# Substitutions in a minibinder against a Methanococcus voltae OB-fold protein

The target was the nucleic acid binding OB-fold tRNA/helicase-type protein from Methanococcus voltae.

Target sequence: MGEFMIRYVAYKIKPEEFLNNEISNKALNLDGKYIHRVRILGKVSNITQEGVKTFQVNDVIVKDFENISENKFEEGDLIDVIGRIGIYNDERYVSIEVISNKSKNAEKWTMLREKEIEETRKYVNDEGNQSYNRDEYQESEFSGSGNSGDGFGDMENEALEELFGELDAKDNVLDVIRNNNEIGYYDILDLVEISEEELDGILEELIDNSEIYEPKPRVYREM

Starting binder: DLLRRIIKKIEELLKEGFSISEIEERAYDFVAEGVKEEGLDEKEFYKFMFIVTNLADLYFVRR

A model of the two together, with the target as the first chain:
Amino acid sequence: MGEFMIRYVAYKIKPEEFLNNEISNKALNLDGKYIHRVRILGKVSNITQEGVKTFQVNDVIVKDFENISENKFEEGDLIDVIGRIGIYNDERYVSIEVISNKSKNAEKWTMLREKEIEETRKYVNDEGNQSYNRDEYQESEFSGSGNSGDGFGDMENEALEELFGELDAKDNVLDVIRNNNEIGYYDILDLVEISEEELDGILEELIDNSEIYEPKPRVYREM
Amino acid sequence: DLLRRIIKKIEELLKEGFSISEIEERAYDFVAEGVKEEGLDEKEFYKFMFIVTNLADLYFVRR
Repeated sequence: MGEFMIRYVAYKIKPEEFLNNEISNKALNLDGKYIHRVRILGKVSNITQEGVKTFQVNDVIVKDFENISENKFEEGDLIDVIGRIGIYNDERYVSIEVISNKSKNAEKWTMLREKEIEETRKYVNDEGNQSYNRDEYQESEFSGSGNSGDGFGDMENEALEELFGELDAKDNVLDVIRNNNEIGYYDILDLVEISEEELDGILEELIDNSEIYEPKPRVYREM
Repeated sequence: DLLRRIIKKIEELLKEGFSISEIEERAYDFVAEGVKEEGLDEKEFYKFMFIVTNLADLYFVRR
């Protein structure tokens, strides 16, 4: 069989968030959330083509291993890049997967990106603090009522949860365990390509939720 | 309702072979018109656009 393909949703982040947060095992730690794929909007500079095409998006180094950026932009253009996190010689970069030129309506897309980032941060906060959003614009109390039930809210939450990566990593770990019947910790780690810290947290959660169990030390099976 | 129409619009654009940038531009206008028609506010517009761009990500990211 081929290798399991790990799905990581692209997180919309500011360029400075990519630059200023810790990266380990190809994941950016943004306030405790492990991000493996990013979407970053910024201006192109410093285009070089000595082997792998390399450029900057605001100050984020982007490398084009698959030649997808040919004829897509010029210096100074506003572009939107989606890609996975890489490190080479202690230098972090984005390995580009998708590119979009947003120069024509730069102000529109810049404002939209700002709002998209706000929604991302709101969802993370709302897991623990739903009252903030509701106090501000709905004044509905959830103490005992449980009434937030428009269909859009449910769909938005599901889409946001899928897109911010922790569910995708947990699903990938579970899929690896299912497809291998019984598998050891380090084999999971090699297949899923996440940090030990992240895998430890995922495995503990899956065990607590009775989705897997540990029949021997550091060996896992689906329940 | 409006979310279903948005998803259908995105599918149509994908079938026509539009790029991610072209899809997002056209979806922007479609969402703006739909939000206005339904009497929804600016906050709902940004929520729909968040879903649009994330769906575009999923369709165009290599797996």

Every structure and binding effect described here was computed rather than measured.

Trial 1. K47H+D57R+L58Y was predicted to bind far worse than the starting design, the first reference. Binder D57 had formed salt bridges with target K12 and R39, whereas arginine lay against target V9 and A10. The binder shifted, H47 gave up target F152, and Y58 reached target L160 and F164. Placing a positive charge near two basic residues may have hurt, though it was not tested alone.

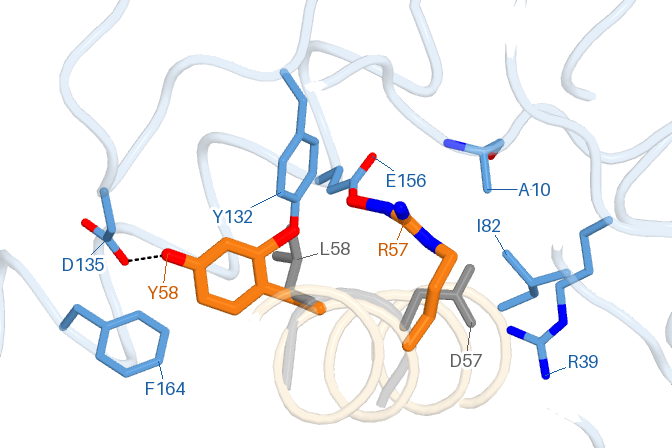
L58Y and D57R near target A10, R39 and F164, with the old binder laid onto the new pose (old side chains gray, new ones orange, target residues blue). Only one of the repeated predictions is pictured each time, with dashes for its possible hydrogen bonds; the text counts only contacts that most of the models share.

Trial 2. E24L+E44N+Y46F was a large predicted loss, and the binder could not be placed reliably. In the reference, binder E24 paired with target R39 and K102, Y46 rested on target L112 and K115, and E44 had no lasting contact. Leucine cannot form salt bridges, which made E24L the likeliest culprit.

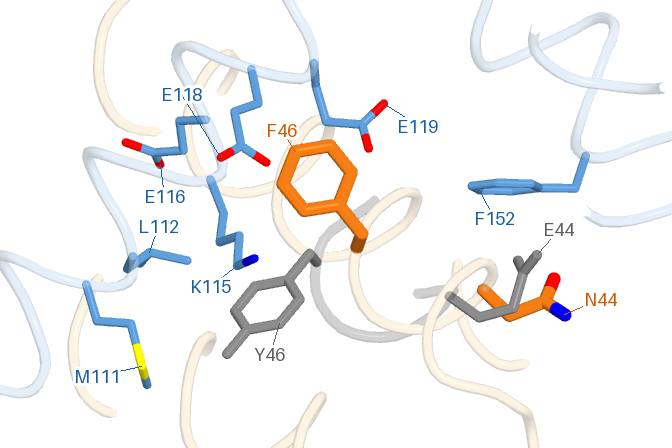
Y46F and E44N near target L112 and K115, with the variant laid onto the earlier pose.

Trial 3. L3T+E25W+K47N was inferior by the score. Binder E25 had hydrogen-bonded to target N105 and W109 and paired with target K108. Tryptophan lay against the first two but made none of those polar links, a plausible cost. Binder T3 only grazed target M155, and N47 lost the lysine's contact with target F152.

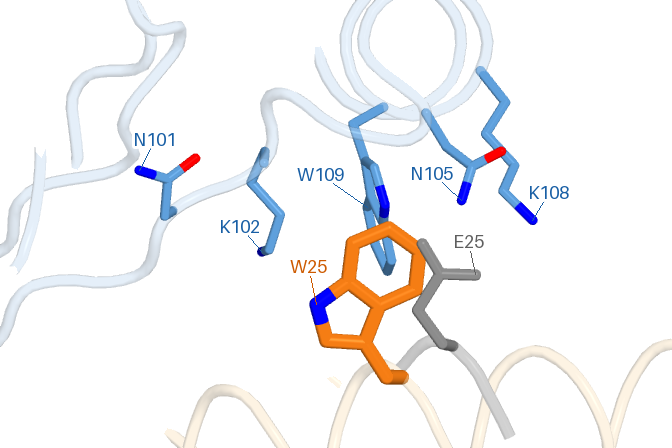
E25W beside target N105, K108 and W109.

Trial 4. F48V+I51S+D57I was predicted to bind much worse. Binder I57 lacked the salt bridges to target K12 and R39, S51 gave up close packing on target F152 and E156, and V48 had no stable partner. The binder moved, and its E24 and E25 lost interactions with target W109. The damage may have come from weakening several patches at once.

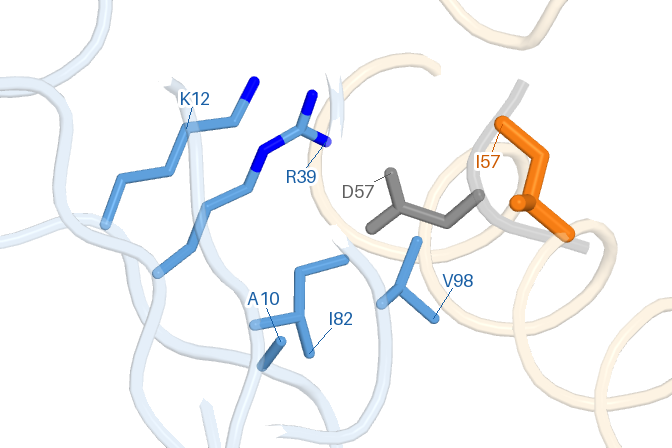
D57I among target K12, R39, I82 and V98.

Trial 5. Y28M+Y46E+L58F was a predicted gain and became the reference. Binder E46 kept the tyrosine's packing on target L112 and K115 and added a salt bridge to that lysine. Binder M28 held target K108 and W109 and also reached N105. Where binder L58 had only brushed target V9, F58 lay against target R7 and hydrogen-bonded to it through the backbone. In the shifted pose, binder E24 gained a hydrogen bond to target S100, while E25 lost its pairing with target K108. The new charge pair plausibly helped, but all three substitutions arrived together.

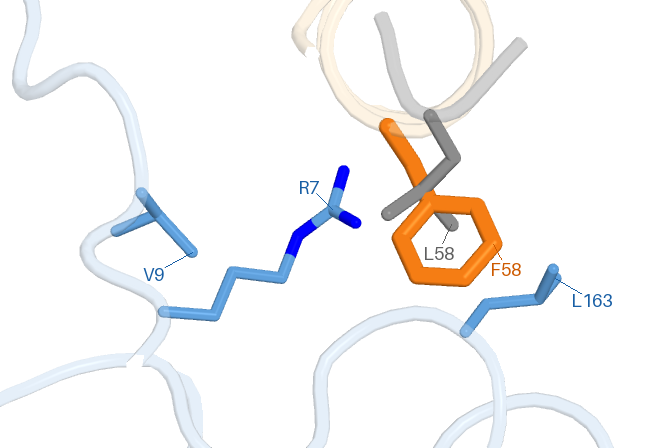
L58F near target R7, V9 and L163.

Trial 6. D1E+T53R+R63E was far inferior to the new reference by the score, with no dependable pose. Binder T53 had hydrogen-bonded to target K12 and, through its backbone, to target R39, so a long, positive arginine probably suited that spot poorly. At the binder's ends, D1 had been free of steady contact and R63 had leaned on target M5.

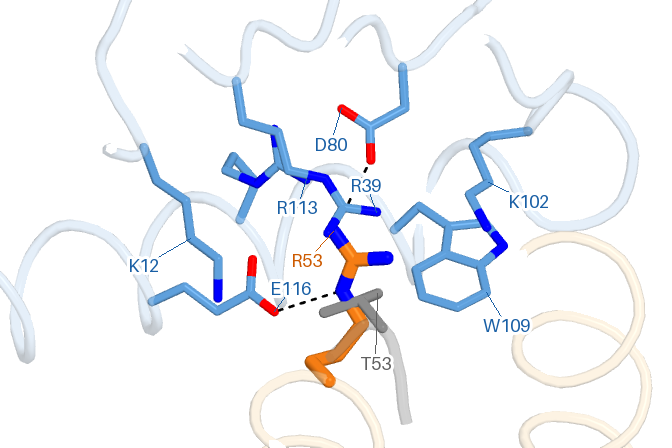
T53R among target K12, R39, W109 and E116.

Trial 7. F58K+Y59E+R62W brought a large predicted loss. Binder K58 met target L160 in place of the phenylalanine's contacts with target R7, which W62 only skimmed. Binder E59 found target L163, but the binder slid, and its I20 and E24 both lost target S100. The new contacts apparently did not make up for the old.

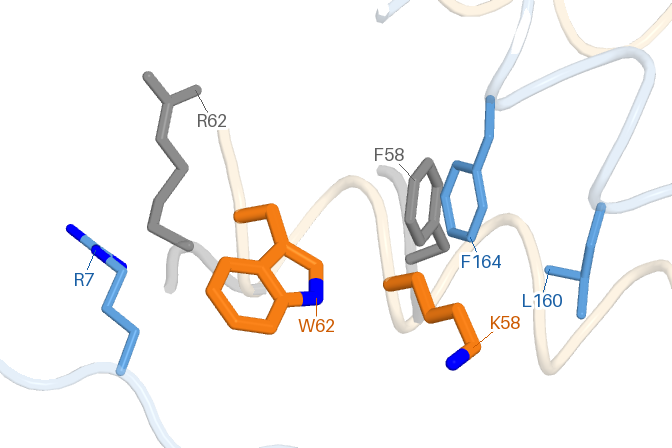
F58K and R62W near target R7, L160 and F164, with the old binder laid onto the new pose.

Trial 8. T53W+N54K+L55W was predicted to bind far worse. Binder W53 spread across target W109, L112, R113 and E116, K54 met target L160, and W55 covered target F164 as well as L163. However, the hydrogen bonds from binder T53 and N54 to target K12 were gone, and binder I20 left target V98 and S100. The added bulk seems to have pushed the binder out of position.

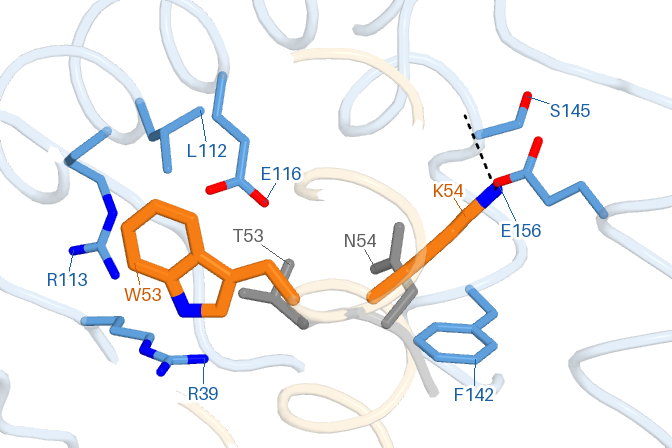
T53W and N54K near target L112, R113 and E116, with the old binder laid onto the new pose.

Trial 9. L3Y+F50Y+Y59R was markedly inferior by the score. Binder F50 had sat on target L112, K115 and E116; tyrosine kept only E116, moving toward target E119, F152 and E156. Binder Y3 picked up target A159, and R59 hardly reached target R7. Binder I20 and E24 again lost target S100, suggesting that the shift had costs beyond the substituted sites.

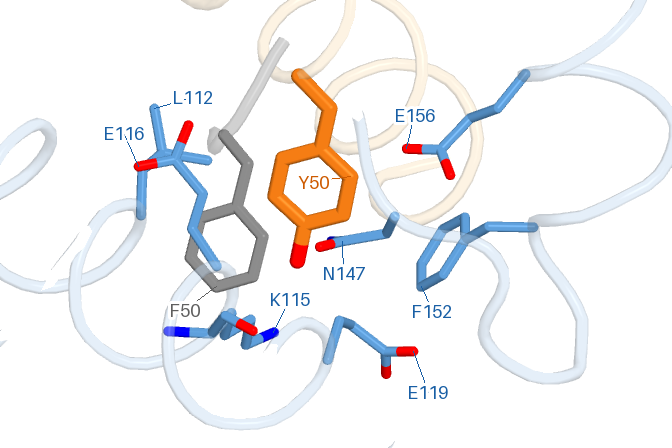
F50Y among target L112, E116, E119 and F152.

Trial 10. I20M+R26K+K43E was predicted to bind about as well as the reference and was not kept. Binder M20 stayed on target V98 and traded target S100 for I82, so a flexible hydrophobic residue seemed acceptable there. Binder positions 26 and 43 had no lasting contacts before or after. Binder E24 lost its bond to target S100 here too, so that bond alone appeared dispensable.

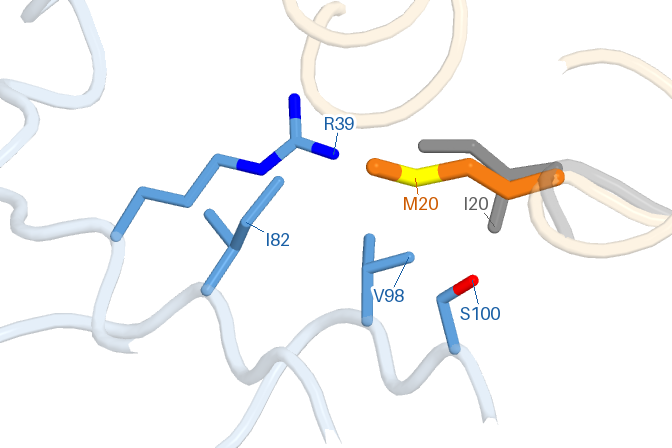
I20M near target I82, V98 and S100, with the old binder laid onto the new pose.

Trial 11. D1F+F45I+F50I gave a large predicted loss and no trustworthy pose. Of the replaced binder residues, only F50 had been well engaged, on target L112, K115 and E116. Binder F45 had scarcely met target L112, and D1 had no partner. The contacts could not show which substitution mattered.

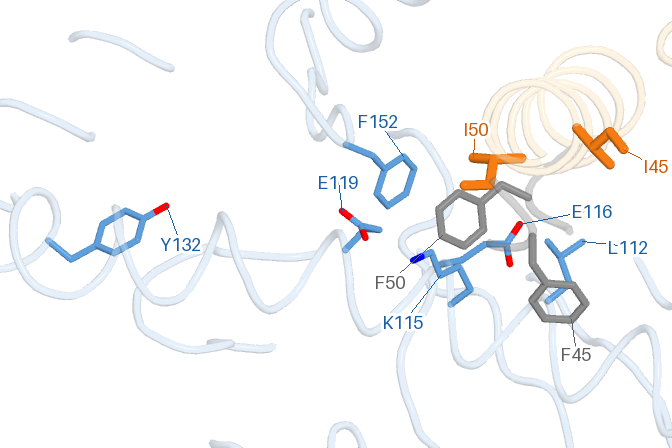
F50I and F45I near target L112, K115 and E116.

Trial 12. E24Y+T53N+D57Q was predicted to bind much worse, and no convincing complex emerged. Binder E24, T53 and D57 had together engaged target K12, R39 and K102. Removing both acids while altering the threonine probably left this basic cluster with too few partners.

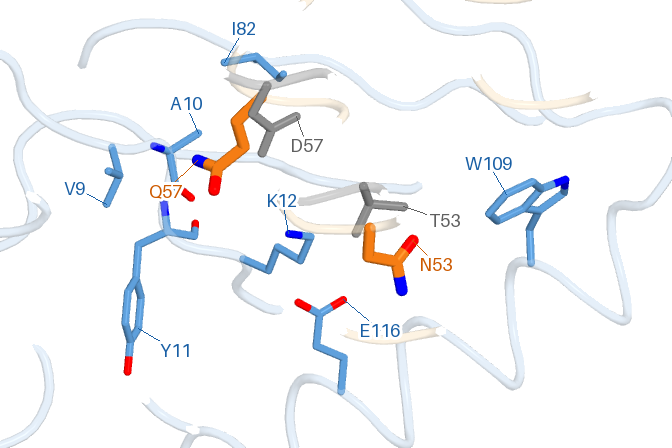
D57Q and T53N near target K12, I82 and W109, with the variant laid onto the earlier pose.

Trial 13. D1S+I20A+T53R was far inferior by the score, and its placement was uncertain. Alanine offered little to replace binder I20's packing on target V98 and S100, while binder D1 had no steady contact to lose. This second loss with T53R strengthened the suspicion that arginine fitted badly beside target K12 and R39.

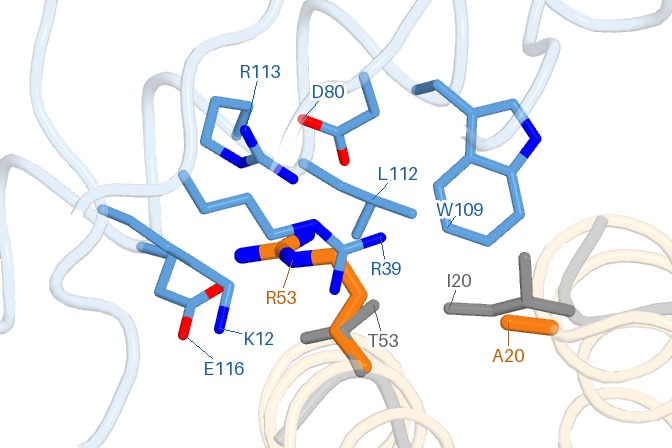
T53R and I20A with target K12, R39 and W109, the variant laid onto the earlier pose.

Trial 14. K47Y+F50K+T53E was another large predicted loss without a reliable pose. Binder K47 had no steady partner in the reference, but F50K put a positive charge where a ring had rested on target L112 and K115. Glutamate at binder position 53 might have complemented target K12, yet target E116 was also near, and the site may simply have favored a small side chain.

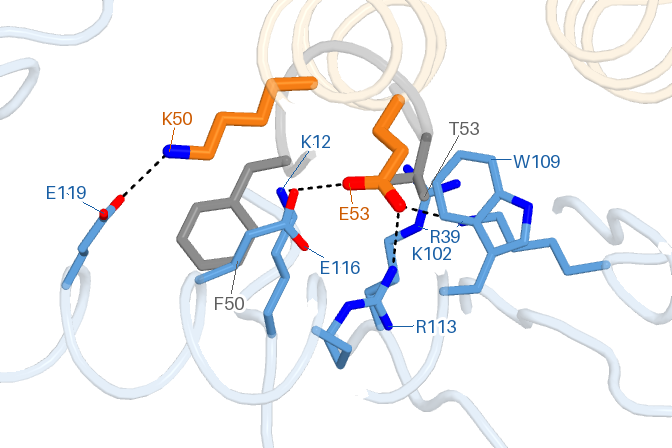
T53E and F50K among target K12, R39, E116 and E119.

Trial 15. E46F+I51V+R63A was predicted to bind worse. Binder F46 still lay on target L112 and K115 but could not form the salt bridge, a likely reason for the decline. Binder V51 gained target L160, while A63 lost the arginine's contact with target M5 and made only glancing ones instead.

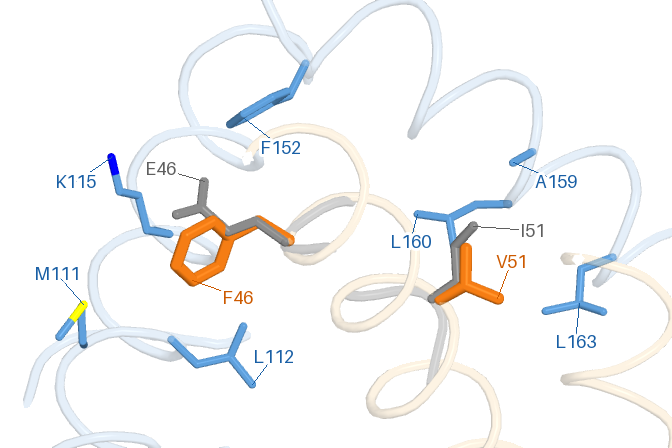
E46F and I51V near target L112, K115 and L160, with the old binder laid onto the new pose.

Trial 16. E42V+F50I+D57V was about level by the score, so the reference stayed. Binder V57 kept target I82 without the salt bridges to target K12 and R39, I50 settled on target E116 and E119, and V42 lost a faint contact with target M111. Evidently neither binder D57 nor F50 was indispensable, and F50I alone seemed unlikely to explain trial 11.

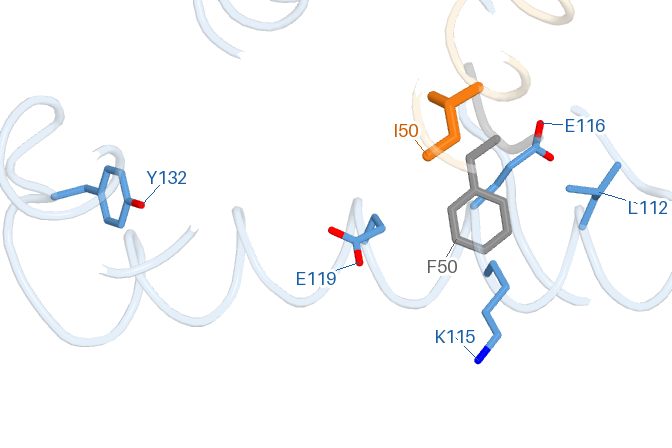
F50I beside target K115, E116 and E119.

Trial 17. K43S+E46Y+V61T was a predicted loss. Restoring tyrosine at binder position 46 preserved packing on target L112 and K115 but removed the salt bridge, echoing trial 15 and suggesting that the charge mattered. Binder T61 kept target R37 while losing target I82 and a backbone hydrogen bond to target R7. Binder S43 stayed out of the interface.

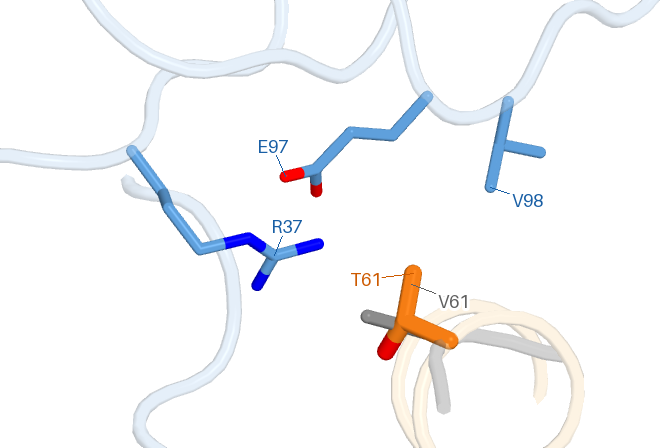
V61T near target R37, E97 and V98, with the old binder laid onto the new pose.

Trial 18. K47R+L55V+V61T was predicted to bind better and became the reference. Unlike the unengaged lysine, binder R47 lay against target F152 and formed a salt bridge with target E156. Binder V55 loosened the contact with target L163, and T61 kept both target R37 and the backbone bond to target R7. As the pose shifted, binder R62 paired with target D171. The new salt bridges may explain the gain; V61T had appeared in both a loss and a gain, leaving its role unclear.

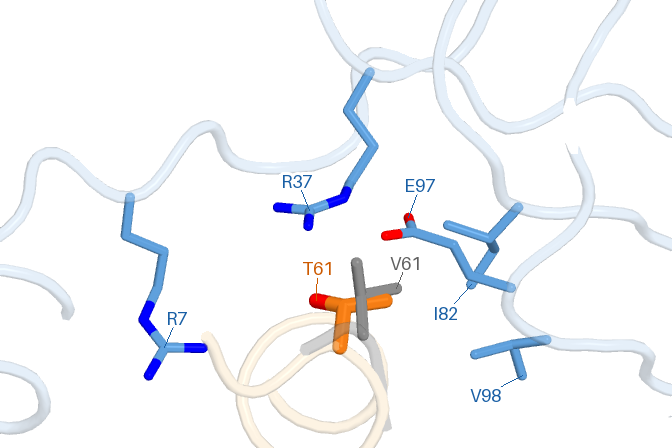
V61T near target R7, R37 and I82, with the old binder laid onto the new pose.

The best design came from trial 18. It carried Y28M+Y46E+K47R+L55V+L58F+V61T and was predicted to bind far better than the start, with a confidently modelled interface.

Final binder: DLLRRIIKKIEELLKEGFSISEIEERAMDFVAEGVKEEGLDEKEFERFMFIVTNVADFYFTRR

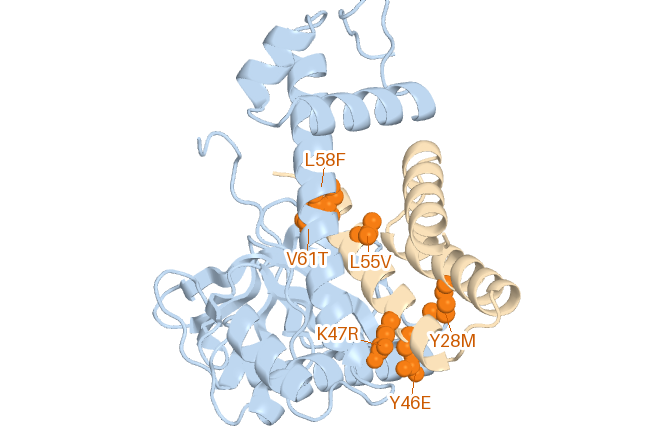
The final complex, with the target pale blue, the binder pale orange and side chains that differ from the start as orange spheres.

On the binder's second helix, the predictions favored acidic E24 facing target R39 and K102, and E25 hydrogen-bonding to target N105 and W109. Hydrophobic binder residues flanked them: isoleucine or methionine at position 20 on target V98, and M28 on target K108 and W109.

On the third helix, they favored side chains that both packed and matched a charge: binder E46 against target K115, and R47 against target E156. Small, polar T53 and N54 bonded to target K12. Binder position 50 suited a nonpolar residue, and position 57 accepted aspartate or valine against target I82. Toward the binder's end, F58 rested on target R7, F164 and L167, and R62 paired with target D171.

The predictions disfavored designs that replaced binder E24 or E25 with hydrophobic or aromatic residues, swapped E46 for a ring, enlarged T53, or put a positive charge at binder position 50, 54, 57 or 58. Because substitutions always came in threes, each of these preferences remained an inference.